The binder covered a patch of loops, helices and strand on a glutaredoxin family protein from Paraburkholderia, where aromatic and aliphatic side chains lay among charged ones. All structures and binding effects described here were computed, and no binder was made or tested.

Target sequence: MPTACATLTLYGRAWCHLCDDMRAALEPLLAEFGATVEIIDIDADPALEARYNELVPVLAIGGIELCRYRFEEAPVRAALTQLAASTRE

Starting minibinder, 71 residues: GPPPSMSDEEIQAYMREVLRQVNKTDDDEAVDRRIEILEELVERHPSKDGFAEAYLDQAIAKREKKRAKRG

In silico complex, binder last:
């Protein structure tokens, strides 16, 4: 039975105030759930630049987008809560 | 400047055009003027999902990339 250590993905870039703001807003939820975030710079990958039309940040988990541009706690908390519930079994 | 009563859709279209102009010019003053336009739009229309600021951040990143290439 795996202990889930949820890992979110934040697609961002350098020179991005919204990216900085989203990382800061996410931190309390990461701490609450014992989760982590992987930050991916879309400017290093032309396919990712094209996918997001160079418009970041985008926060996702398991390939599913949770929010973009501004942090939205509700969808992120819901996803983390669902994962935590699944691992209790 | 942009009309003060633009809808979100109109604002987005206008910002895409301004960014397209940033992409096509190497004139530093023209780039700076366009970034100033984007800054004003973000200030006047700050309440949306953050799309306006995303366009501003993209324009700033492009300016910094141009500056880095010039040394």
């Amino acid at each position: 039975m795996p202990t889930a250590c949820a890992t979110l993905t934040l697609y961002g870039r350098a020179w991005c105030h919204l990216c900085d703001d989203m990382r800061a807003a996410l931190e309390p939820l990461l701490a609450e759930f014992g989760a982590t975030v992987e930050i991916i710079d879309i400017d290093a990958d032309p396919a990712l630049e094209a996918r997001y039309n160079e418009l970041v940040p985008v926060l996702a988990i398991g390939g599913i987008e949770l929010c973009r541009y501004r942090f939205e706690e509700a969808p992120v908390r819901a996803a983390l809560t669902q994962l935590a519930a699944s691992t209790r079994e | 400047g942009p009309p003060p009563s633009m809808s979100d859709e109109e604002i987005q279209a206008y910002m895409r055009e301004v960014l397209r102009q940033v992409n096509k010019t190497d004139d530093d003053e023209a780039v700076d003027r366009r970034i100033e336009i984007l800054e004003e739009l973000v200030e006047r229309h700050p309440s949306k999902d953050g799309f306006a600021e995303a366009y501003l951040d993209q324009a700033i990143a492009k300016r910094e990339k141009k500056r880095a290439k010039r040394g």

The binder's third helix lay across target residues Trp15 to Leu18, Glu54, Leu55 and Tyr69. Each mutant was built from, and compared with, the best design so far, called the parent sequence.

## Positions 19 and 55

The first mutant changed binder leucine 19 to phenylalanine and tyrosine 55 to histidine. Leu19, in the first helix, had no lasting target contact, while Tyr55, in the third, rested against target Leu55. Predicted affinity increased, and both mutations were kept. Phe19 lay against target Asn53 and Glu54, whereas His55 only grazed Glu54 and Tyr69. The larger side chain at 19 may have extended the interface, but neither mutation could be credited alone.

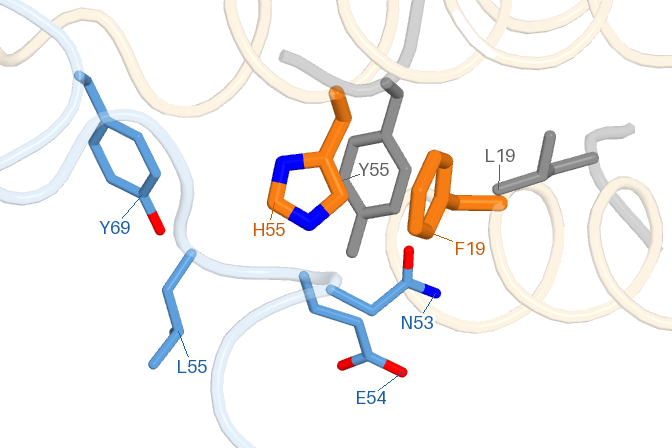
Leucine 19 to phenylalanine and tyrosine 55 to histidine, with old side chains gray, new ones orange, and target Asn53, Glu54, Leu55 and Tyr69 blue. Dashes in these pictures mark polar contacts in a single prediction; some don't hold up in repeat predictions, and the text doesn't count them.

## Position 57

Changing aspartate 57 to valine replaced a third-helix residue that touched target His17 and Leu18 and hydrogen-bonded to their backbone. Predicted binding was greatly reduced. No reliable bound arrangement emerged, perhaps because a branched, nonpolar side chain fitted this polar site poorly.

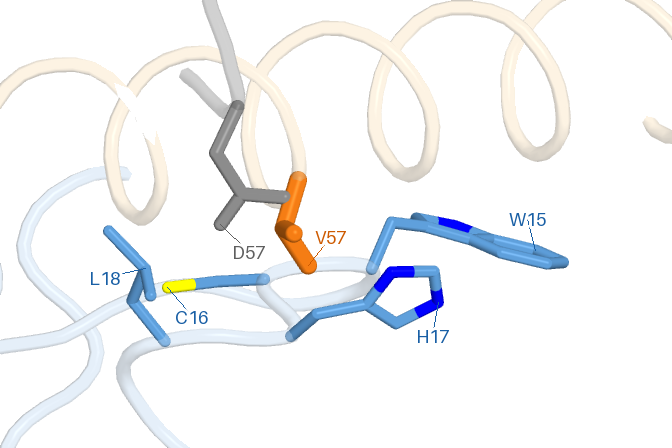
Aspartate 57 to valine, overlaid on the parent's pose beside target Trp15 to Leu18.

## Position 51

Binder Phe51 leaned on target Tyr69 from the third helix. Mutating phenylalanine 51 to leucine was predicted to diminish binding sharply. The binder could not be placed with confidence, suggesting that leucine could not replace the broad contact between two aromatic rings.

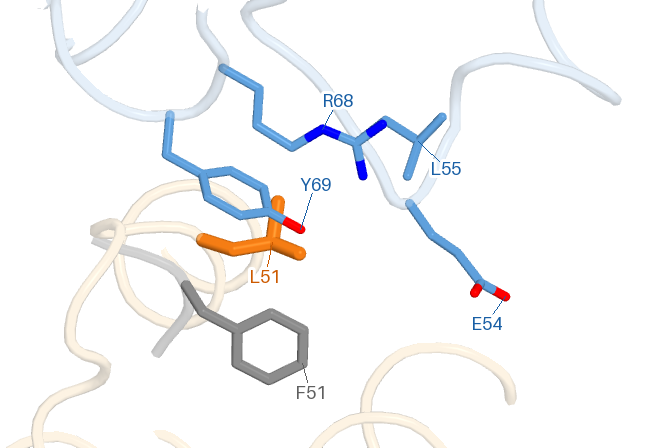
Phenylalanine 51 to leucine, overlaid on the parent's pose near target Leu55 and Tyr69.

## Position 12

Glutamine 12 to arginine altered a first-helix position with no persistent target contact. The mutant came out ahead in the prediction and became the parent sequence. Arg12 also lacked a steady partner, so the contacts did not explain the gain.

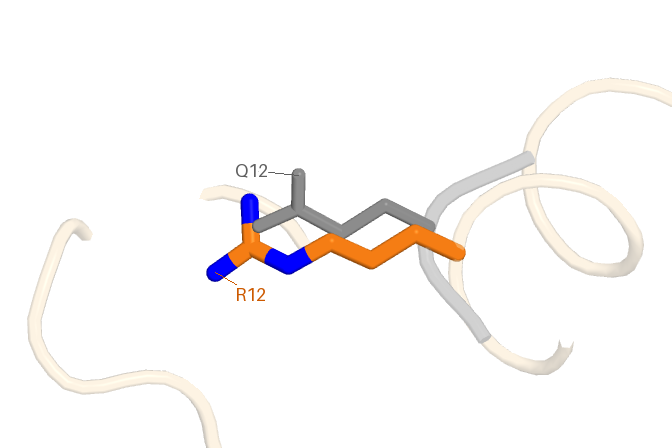
Glutamine 12 to arginine, with no target residue near enough to draw.

## Position 20

Arginine 20 to tyrosine replaced a first-helix side chain that lay against target Glu54 in a salt bridge. Predicted affinity decreased. Tyr20 found no lasting contact, and losing the charge pair was a plausible cause.

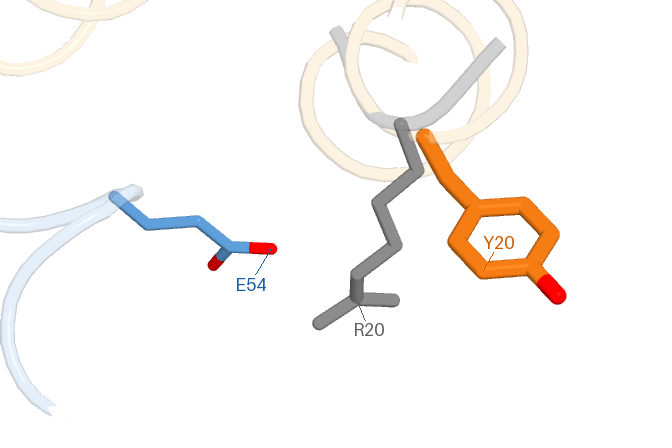
Arginine 20 to tyrosine, with target Glu54.

## Positions 20 and 47

This mutant combined arginine 20 to glutamate with serine 47 to glycine. Binder Arg20 had paired with target Glu54, and Ser47, in a loop, had brushed target Arg70. The mutant fell far behind in the prediction. Neither new residue held a contact, the binder shifted, and its Phe19 left target Asn53 and Glu54. Charge repulsion or a looser loop could have contributed.

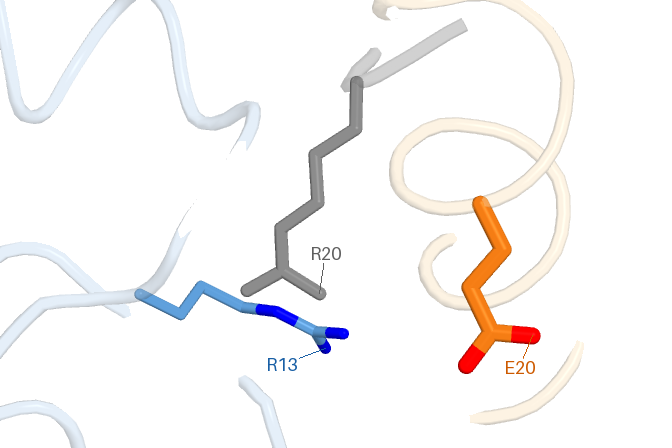
Arginine 20 to glutamate near target Arg13, with the parent binder overlaid on the new pose.

## Position 58

In the third helix, Gln58 hydrogen-bonded to target Arg13 and touched both it and Val56. Shortening glutamine 58 to asparagine was predicted to boost binding, and the mutation was carried forward. Asn58 kept the bond to Arg13 and added one to the Val56 backbone, probably because one fewer methylene positioned the amide better. Elsewhere, binder Lys65 gained a salt bridge to target Glu49, while binder Arg20 lost its hold on Glu54.

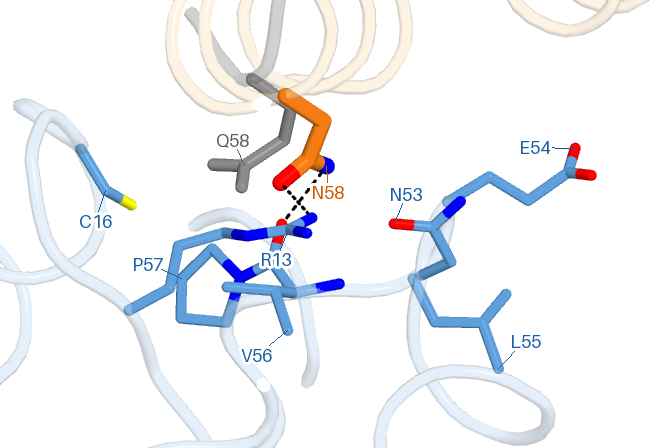
Glutamine 58 to asparagine, with target residues including Arg13 and Val56.

## Positions 53 and 55

Glutamate 53 to glutamine was paired with histidine 55 to tyrosine in the third helix. Glu53 had touched target Leu18 and formed a salt bridge with Arg70, while His55 had skimmed target Glu54 and Tyr69. Predicted binding was reduced. Gln53 kept only the Leu18 contact, and Tyr55 settled against Glu54. The lost charge pair may have outweighed the added packing, though the two effects were not separated.

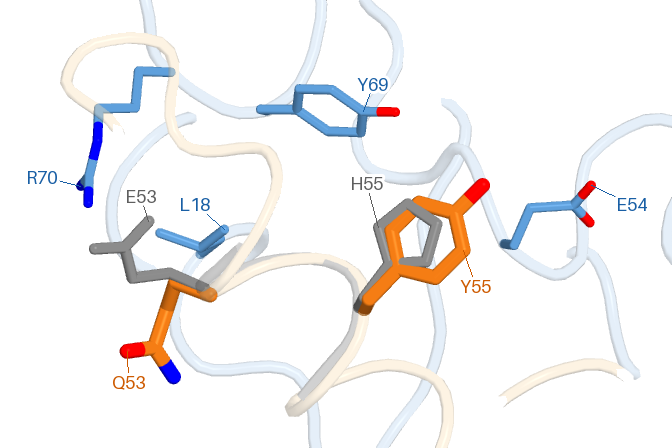
Glutamate 53 to glutamine and histidine 55 to tyrosine, with target Leu18, Glu54, Tyr69 and Arg70.

## Position 19

Binder phenylalanine 19 to histidine exchanged the ring covering target Asn53 and Glu54. Predicted affinity decreased steeply. His19 retained only Glu54, suggesting that a smaller, more polar ring covered this surface less well.

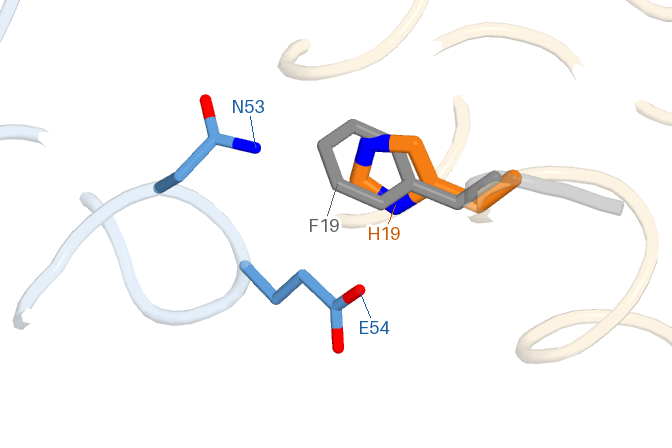
Phenylalanine 19 to histidine, with target Asn53 and Glu54.

## Positions 23 and 57

Asparagine 23 to aspartate accompanied aspartate 57 to glutamate. First-helix Asn23 had hydrogen-bonded to target Asn53, and binder Asp57 to the backbone of target His17 and Leu18. Predicted binding was much reduced, and no dependable pose was found. Either the added charge or the longer side chain might have disturbed these polar contacts.

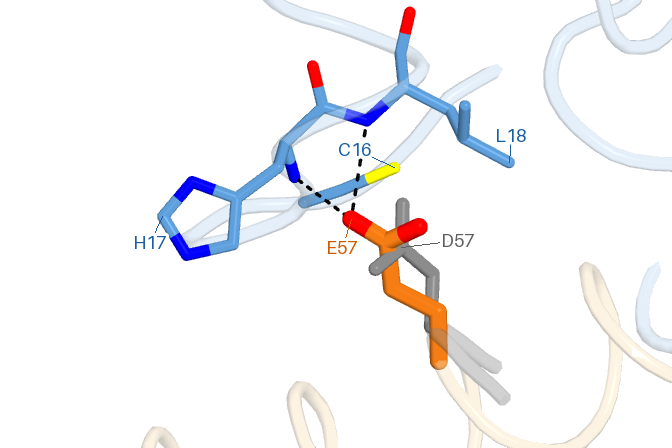
Aspartate 57 to glutamate, with target Cys16, His17 and Leu18.

## Positions 20 and 53

Here the binder carried arginine 20 to lysine and glutamate 53 to asparagine. Arg20 by then had no steady partner, whereas Glu53 engaged target Leu18 and Arg70. The prediction put this mutant far behind. Neither replacement kept a contact, and the binder moved, detaching its Phe19 and Asn23 from the target. Losing Glu53 seemed the likelier cause, but it was not isolated.

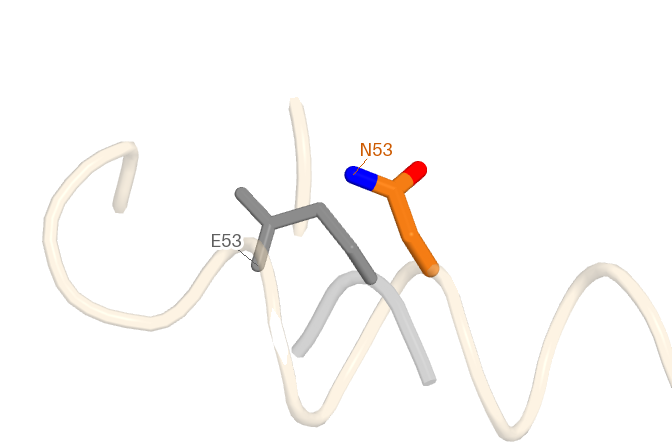
Glutamate 53 to asparagine, with the parent binder overlaid on the new pose and no target residue close enough to draw.

## Position 57 revisited

Binder aspartate 57 to tyrosine put a ring where the acid had touched target Cys16 and His17 and bonded to the backbone of His17 and Leu18. Predicted affinity decreased. Tyr57 lay against His17 and Leu18 without those hydrogen bonds, and its packing may have partly offset their loss.

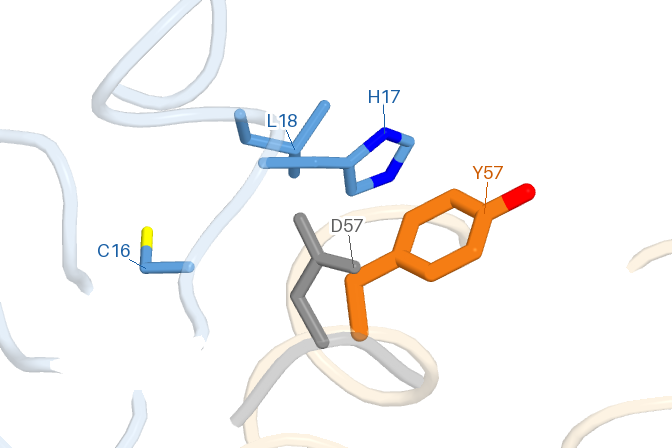
Aspartate 57 to tyrosine, with target Cys16, His17 and Leu18.

## Position 54

Alanine 54 to glutamate enlarged a third-helix residue that sat against target Tyr69. The mutation was predicted to diminish binding severely. No convincing complex resulted, probably because a space suited to a methyl group could not accept a long, charged side chain.

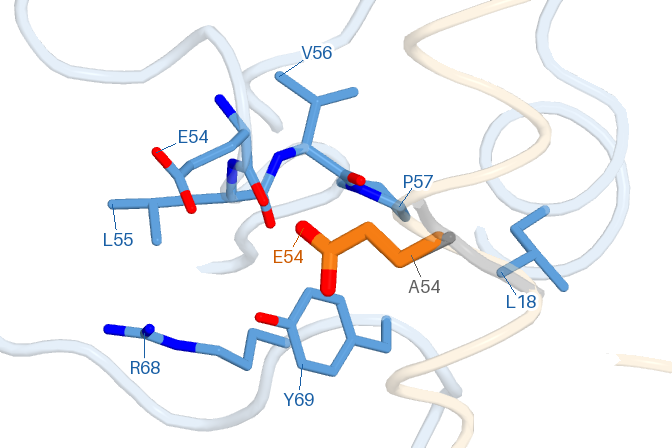
Alanine 54 to glutamate, overlaid on the parent's pose near target Leu18, Val56 and Tyr69.

## Position 50

Gly50, in a binder loop, lightly touched target Leu18, Tyr69 and Arg70. Changing glycine 50 to glutamate brought a large decrease in predicted affinity. Glu50 pressed on Tyr69 and Arg70 near the like charge of target Glu72, and binder Lys48 lost its backbone hydrogen bond to Arg70. Adding a side chain may have distorted the loop.

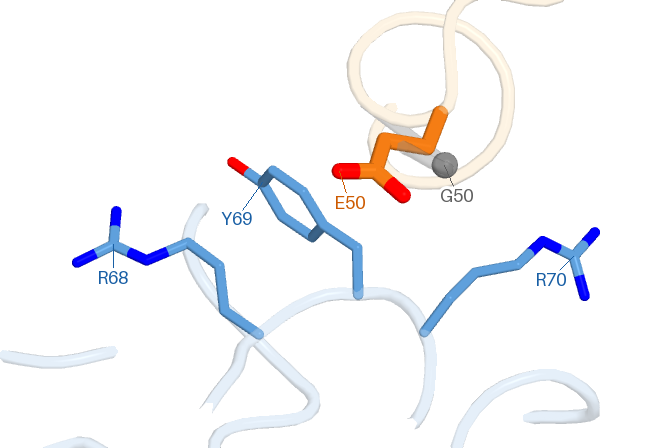
Glycine 50 to glutamate, with target Arg68, Tyr69 and Arg70.

## Glutamate alone at position 57

Binder aspartate 57 to glutamate was next made by itself, lengthening the acid that met target Cys16, His17 and the Leu18 backbone. It came out far behind in the prediction. Glu57 nevertheless kept both backbone hydrogen bonds and touched all three residues. The contacts did not explain the loss, although fitting the extra methylene may have imposed strain.

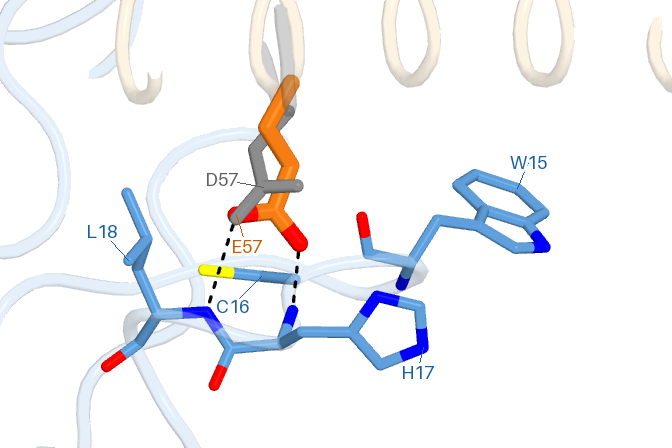
Aspartate 57 to glutamate, with target Trp15 to Leu18.

## Position 65

Lysine 65 to arginine altered a third-helix residue that formed salt bridges with target Asp43 and Glu49. Predicted binding was essentially unchanged, and the parent sequence kept lysine. Arg65 paired instead with target Asp41, bonded to the Asp43 backbone and touched Trp15 and Asp43, apparently an even trade within an acidic patch.

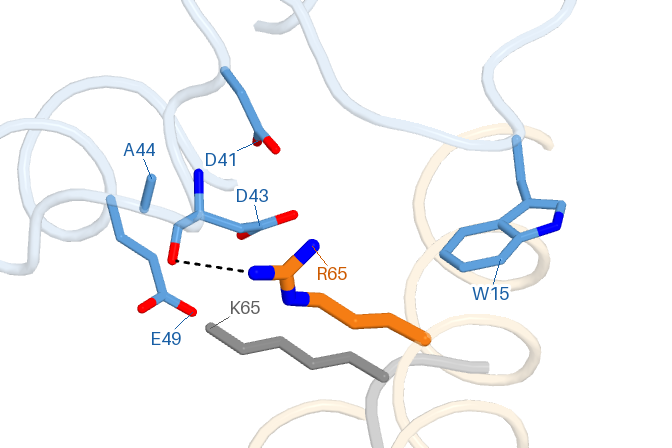
Lysine 65 to arginine, with target Trp15, Asp41, Asp43 and Glu49.

## Position 50 revisited

Glycine 50 to glutamine added a neutral side chain where the binder loop skirted target Leu18, Tyr69 and Arg70. Predicted binding was strongly reduced. Gln50 rested on Arg70, and binder Lys65 lost its salt bridge to target Glu49, as it had with Glu50. Charge alone therefore seemed insufficient to explain both results, and the loop probably needed glycine's small size or backbone freedom.

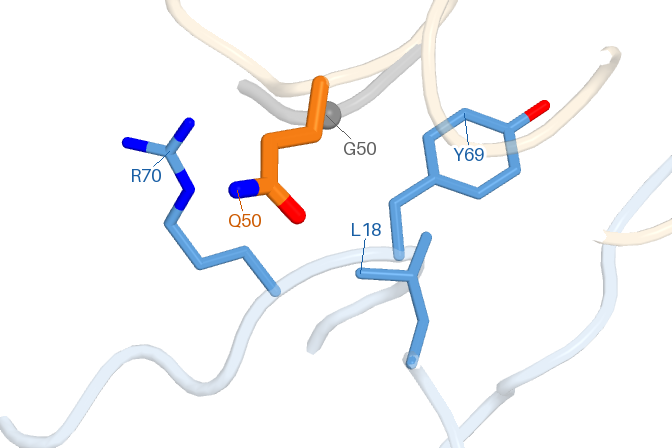
Glycine 50 to glutamine, with target Leu18, Tyr69 and Arg70.

## The resulting interface

The best design combined leucine 19 to phenylalanine, tyrosine 55 to histidine, glutamine 12 to arginine and glutamine 58 to asparagine. Its predicted binding was greatly improved over the start, and its interface was modelled with confidence.

Final sequence: GPPPSMSDEEIRAYMREVFRQVNKTDDDEAVDRRIEILEELVERHPSKDGFAEAHLDNAIAKREKKRAKRG

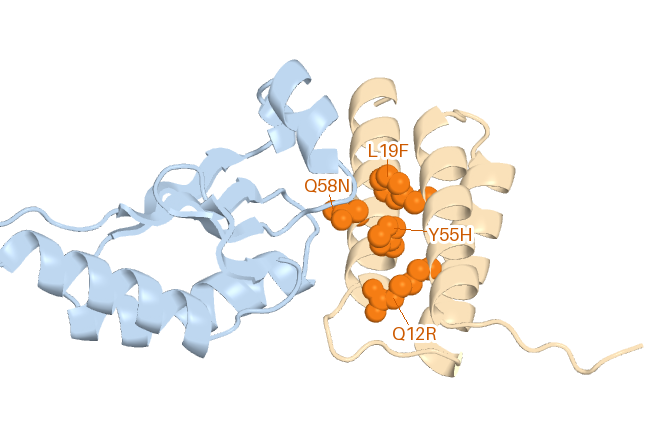
The final complex, with the target pale blue, the binder pale orange and side chains that differ from the start as orange spheres.

The predictions favored short polar side chains that met the target's backbone: binder Asp57 at His17 and Leu18, and binder Asn58 at Val56. Around them, they favored phenylalanine at binder position 19 against target Asn53 and Glu54, and at 51 against target Tyr69. Complementary charges completed the interface, with binder Glu53 facing target Arg70 and either lysine or arginine at 65 facing the acidic patch. The changes to avoid, by these predictions, were enlarging binder Gly50 or Ala54, shrinking either phenylalanine, and replacing Asp57, even with glutamate.